# A nanobody against a DUF2147 domain-containing protein

The starting design is a 122-residue nanobody that lays its CDR3 loop across the strands of its target, a DUF2147 domain-containing protein from Beijerinckiaceae.

Target: MNHLTAAAAAIIAALSSPSVASPAGEWRIADGTANVAIRSCGANFCGYVSWAKDSDMIGKPVLISMKPNGDVWAGSIVNARDGQKYIGRMSLRGEQVLKVEGCVLGGMICGGQQWSRLK

Starting design: EVQVVESGGGLVQPGGSLRLSCAASGFSFSDDAGNLGWYRQAPGNQHERVAIIFSSGSTKYPDSVKGRFTISRDNAKNTGYLQMNSLKSEDTAVYYCATVDFHILRGIHIYWGQGTQVTVSS

Here is the predicted structure of the unmutated complex.
Amino acid sequence: MNHLTAAAAAIIAALSSPSVASPAGEWRIADGTANVAIRSCGANFCGYVSWAKDSDMIGKPVLISMKPNGDVWAGSIVNARDGQKYIGRMSLRGEQVLKVEGCVLGGMICGGQQWSRLK
Amino acid sequence: EVQVVESGGGLVQPGGSLRLSCAASGFSFSDDAGNLGWYRQAPGNQHERVAIIFSSGSTKYPDSVKGRFTISRDNAKNTGYLQMNSLKSEDTAVYYCATVDFHILRGIHIYWGQGTQVTVSS
């Protein structure tokens, strides 16, 4: 009795793979004066100025050896102008926001920013 | 110039409460770069951080004050606060606020106040 066939509907299943969000990519800093490209460097992540209003800063390293530790990556931040290093931490707030902290005095005094993902 | 000034210290009995204020000028708490921390130093001791509030509104406390101390801020008034409840004699110290300007290309700059004395004594 049931012998009519409908045309096959094209079912486009967008397969959403579960993925661990990564800090790799390109990030705009809070005041918009620079972008930082974060890439794998061995088992860690490193960050370099990919664009800056001050073009002399482009290409300089600013995040060094950011090691994974749970939901946080920790390593060093370098002030590209004077080479001063501080304790650095970063963590994702969703996929589009990166919280970046710099600390001095053995981690006692910290400041932070939120960066926006460009890529 | 960035300047921070603490106020609200004083003498209080154990179990009492105080509210400290940190008024900042030349610096805006509303930017992502701004954080506020409260620190204390008792005679003969190193500085201890007792609260930090980030520009996002997130807070952190050491176990020694967690549940008793609350940091907050009013960005429109450029003023931070530390509510201290259930005070103990070991809370006796000079309390400092510090604001931190962090920028990936400019580095970290720290601005301390002169401190306000808190004395918890029966």

Numbering runs sequentially along each chain, not by an antibody scheme. In CDR3, Phe102, Ile104 and Ile108 cover a largely nonpolar surface, while His103 and Arg106 make polar contacts with target Asp31. Framework side chains gather around target Met108 and Ile109. All structures and binding effects here are model predictions, and experiments might show otherwise.

## L105M

When L105M is introduced into the starting design, predicted binding is essentially unchanged. Both side chains rest against target Met57, suggesting that either nonpolar group serves. Leucine stays.

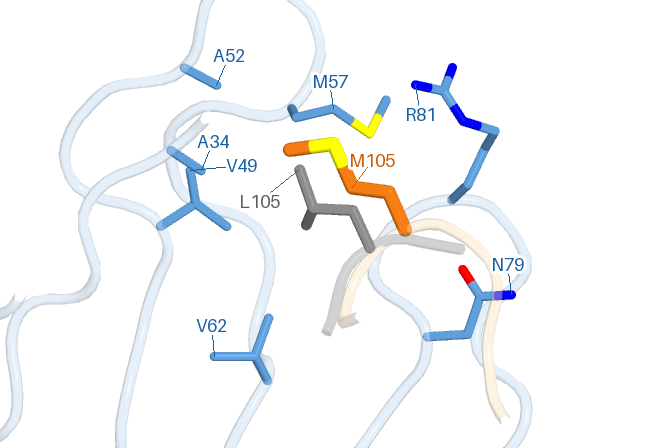
L105M near target Met57, with the old side chain gray, the new one orange and target residues blue. The close-ups each come from a single predicted structure, whose polar contacts are dashed; the text follows the consensus of the predictions, so the two can differ.

## I52Y

Under I52Y, modelled affinity holds steady. In CDR2, Ile52 only grazes target Cys110, whereas tyrosine hydrogen-bonds to its backbone. The bond may merely replace one with water, and the edit is not kept.

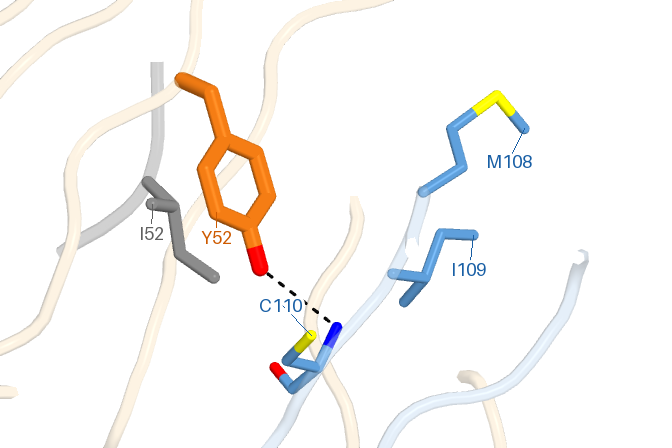
I52Y beside target Met108, Ile109 and Cys110.

## F102H

The F102H variant is predicted to perform worse than the running best. Phenylalanine lies against target Ile77, Val100, Gly102, Gly111, Gly112 and Gln113, where the glycines leave room for a flat ring. Histidine cannot be placed reliably, but its polarity may suit this surface poorly. Phenylalanine stays.

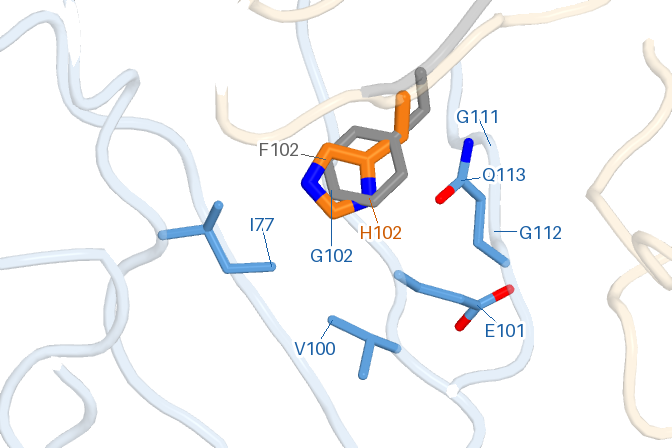
F102H among target Ile77, Val100, Gly102 and Gly111 to Gln113.

## N35S

The N35S variant's affinity is estimated to be close to that of the running best. In CDR1, Asn35 skims target Cys110 to Gly112, and serine skims just the glycines, so little seems at stake in this exchange. Asparagine stays.

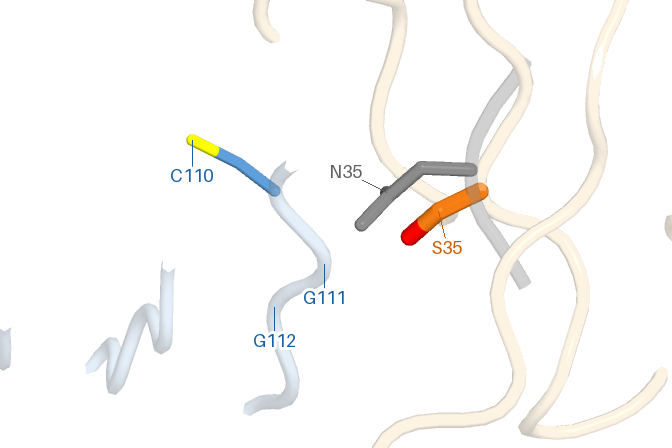
N35S beside target Cys110, Gly111 and Gly112.

## I104K and G107F

Following I104K and G107F, the binder is expected to bind more weakly. Ile104 nestles among target Ile29, Val62, Ile77 and Trp115, and Gly107 brushes target Asn79 and Tyr86. Both replacements have uncertain positions. A buried charge or a crowded loop could be responsible, and neither edit is kept.

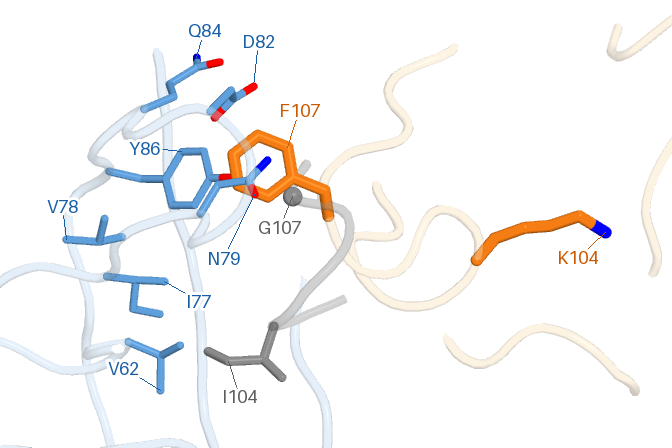
I104K and G107F laid onto the earlier design's pose, near target Val62, Ile77, Asn79 and Tyr86.

## F102D and I104Y

When F102D and I104Y enter the running best, predicted binding is greatly weakened. The original side chains share target Ile77 and cover the nonpolar surface around it. Their replacements cannot be located with confidence, though a carboxylate and a bulky phenol plausibly fit badly there. The pair is dropped.

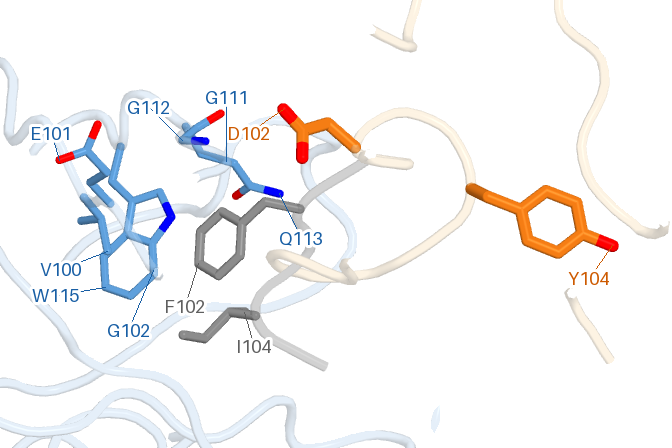
F102D and I104Y with target Val100 to Gly102, Gly111 to Gln113 and Trp115.

## H103M

Under H103M, computed affinity goes down. Histidine hydrogen-bonds to target Asp31, whereas methionine only leans on it, probably depriving the carboxylate of a polar partner. A new bond from binder Asn35 to the target Cys110 backbone apparently does not compensate, and histidine stays.

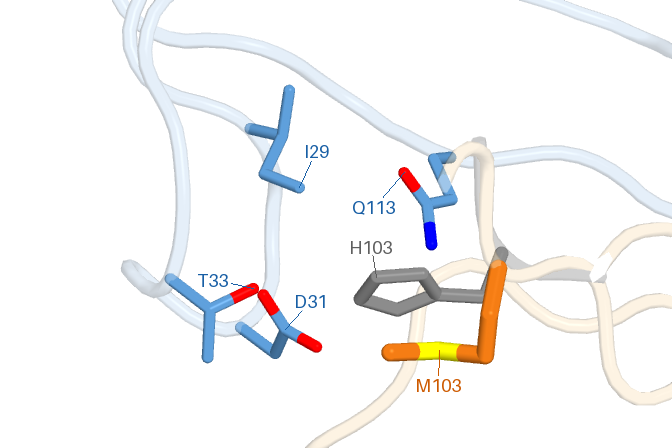
H103M near target Ile29, Asp31, Thr33 and Gln113.

## V100A

The V100A variant is predicted to outperform the running best, and replaces it. Valine in CDR3 presses on target Cys110 and Gly111, which alanine touches only lightly. Binder Asn35 and Ile104 gain hydrogen bonds to the target backbone at Cys110 and Ala80, respectively, although Ile104 and Ile108 lose some packing. The smaller side chain may let neighbouring loops settle more comfortably.

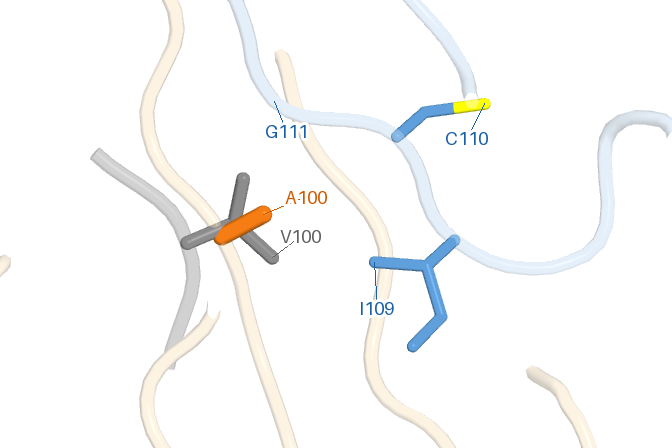
V100A beside target Ile109, Cys110 and Gly111.

## N35W and F102T

With N35W and F102T, affinity is estimated to be far lower than that of the running best. Tryptophan forfeits the hydrogen bonds that Asn35 now makes to the target backbone at Met108 and Cys110. Threonine bonds to the backbone of target Gly102 and Gly111 but lacks the ring's contact with target Tyr86. Either loss could matter, and both edits are discarded.

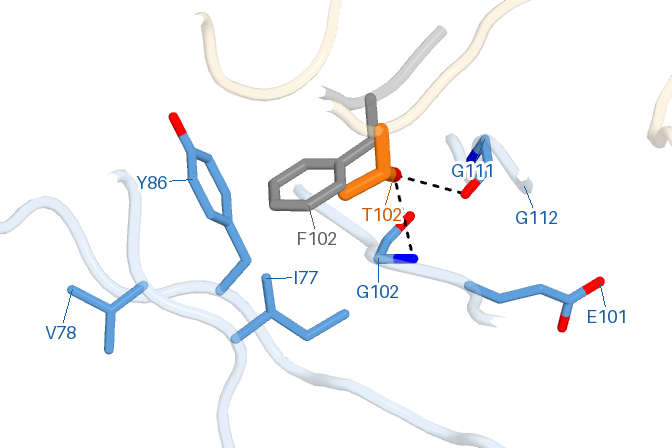
F102T among target Ile77, Tyr86, Gly102 and Gly111.

## I108M

Following I108M, the binder is expected to bind about as strongly as before. Methionine covers target Tyr86, Cys103 and Val104, as isoleucine does, and also reaches target Gly102. The added reach brings no evident benefit, so isoleucine stays.

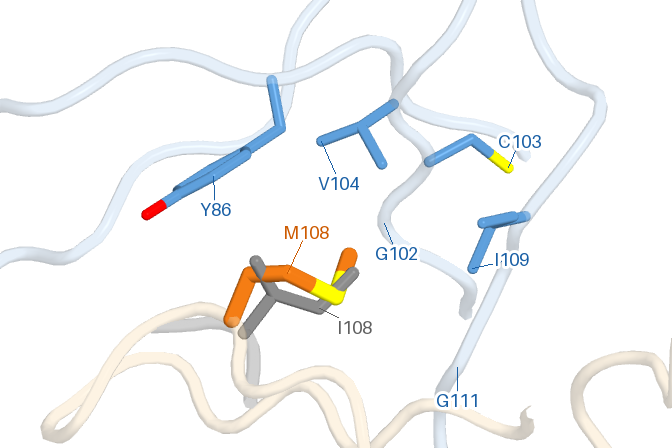
I108M against target Tyr86 and Gly102 to Val104.

## N35D

When N35D is introduced into the running best, predicted binding improves, and the edit is kept. Aspartate preserves the hydrogen bonds to target Cys110, loses the one to target Met108 and sits near the like-charged target Glu101. Binder Arg49 regains a bond to the target Met108 backbone, but the aspartate's own contacts do not explain the gain.

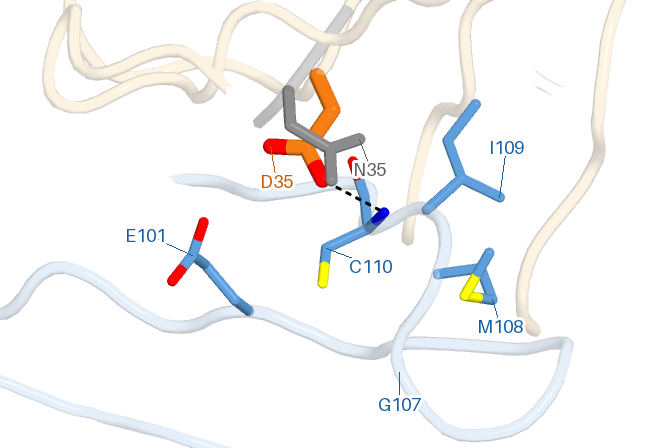
N35D near target Glu101, Met108, Ile109 and Cys110.

## A33L and I108V

Under A33L and I108V, modelled affinity goes up, and both are carried forward. In CDR1, Leu33 only brushes the target near Gly112, much as alanine does. Valine keeps target Tyr86, Gly102 and Val104 while releasing Cys103. Binder Phe102 gains contact with target Gln113 and Trp115, and binder Ile52 with target Ile109. This suggests a subtle reseating that cannot be assigned to either edit alone.

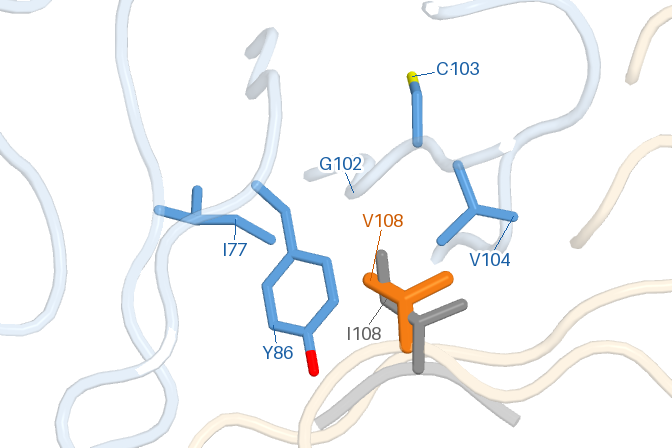
I108V near target Ile77, Tyr86 and Gly102 to Val104.

## D31I and I110L

The variant with D31I and I110L is predicted to perform on par with the running best. The binder's Asp31 scarcely reaches target Lys99, and isoleucine there finds no lasting partner. Leu110 retains target Leu105 and Ile109 and adds Val104, an apparently equivalent nonpolar fit. Neither edit is kept.

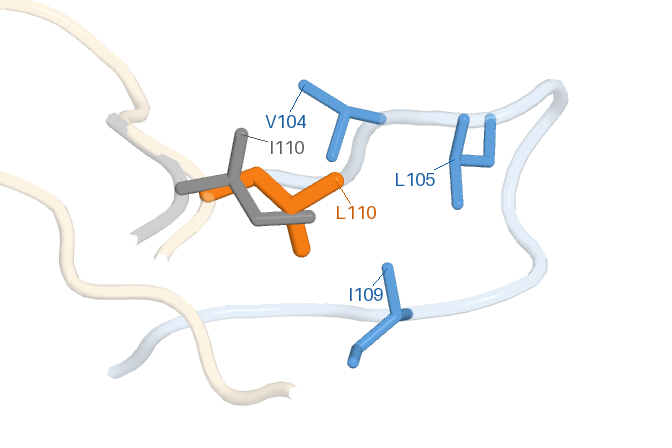
I110L beside target Val104, Leu105 and Ile109.

## V108W

The V108W variant's affinity is estimated to be lower than that of the running best. Tryptophan keeps valine's partners, adds target Ile109 and hydrogen-bonds to the target Gly102 backbone. However, binder Arg49 and Ile52 lose their hold on target Met108 and Ile109, respectively. The large ring may gain its contacts by displacing others, and valine stays.

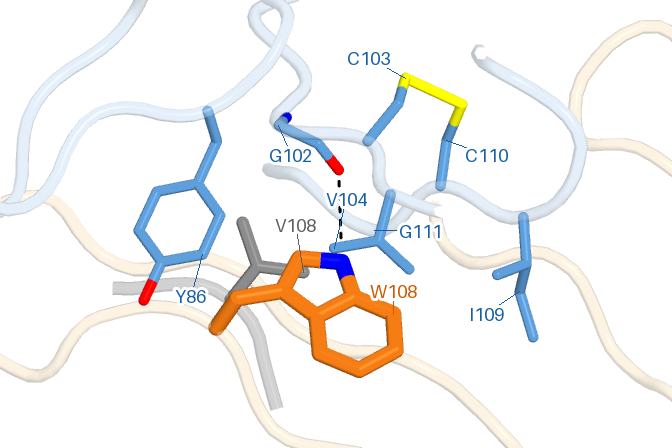
V108W among target Tyr86, Gly102, Val104 and Ile109.

## G34A and D101K

Following G34A and D101K, the binder is expected to bind more strongly, and both edits are kept. Ala34, like glycine, only skims target Cys110 and Gly111. Asp101 grazes target Gly111, while lysine has no steady partner. Nearby, binder Asp32 and Leu33 gain backbone hydrogen bonds with target Gly112, although bonds to target Glu101, Met108 and Gln113 are lost elsewhere. The benefit may come through loop shape, from either edit or both.

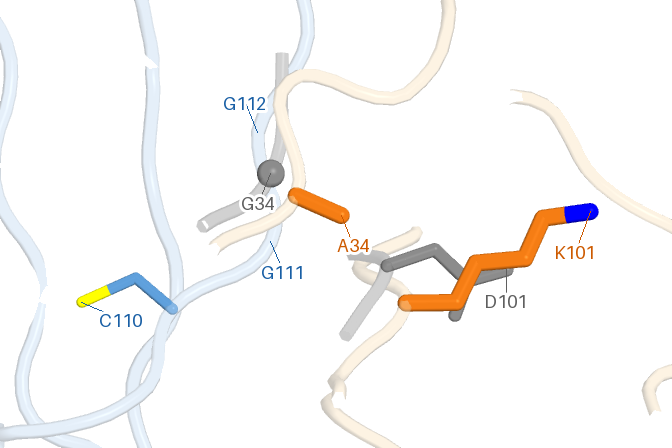
G34A and D101K with target Cys110, Gly111 and Gly112.

## A33L, G34A, N35D, V100A, D101K and I108V together

The overall best design carries these six edits. It is predicted to bind far better than the start, and its interface is modelled with confidence.

Final design: EVQVVESGGGLVQPGGSLRLSCAASGFSFSDDLADLGWYRQAPGNQHERVAIIFSSGSTKYPDSVKGRFTISRDNAKNTGYLQMNSLKSEDTAVYYCATAKFHILRGVHIYWGQGTQVTVSS

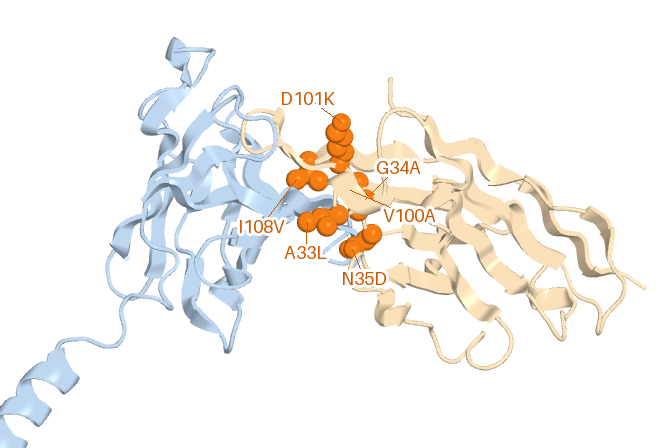
The final complex, with the target pale blue, the binder pale orange and side chains that differ from the start as orange spheres.

## What this target wants

The predictions favor a nonpolar CDR3 core, with Phe102 over the target's glycine-rich strands and Ile104 among target Ile29, Val62, Ile77 and Trp115. Every design with a more polar residue at either position fares worse, although only F102H is tested alone. Beside this core, binder position 103 appears to need a hydrogen-bonding partner for target Asp31.

Around the core, the predictions favor modest size, with alanine at binder position 100 and an aliphatic residue such as valine at 108. Binder positions 105 and 110 tolerate conservative nonpolar exchanges. CDR1 does best with Asp35 and with its backbone bonded to target Cys110 and Gly112. Leu33, Val108, Ala34 and Lys101 are supported as improvements only in pairs.

The changes to avoid are polarity in the core, loss of the polar partner for target Asp31, and bulk at binder position 108. Extra contacts at one residue are a poor guide on this surface, where a smaller side chain can give better predicted binding.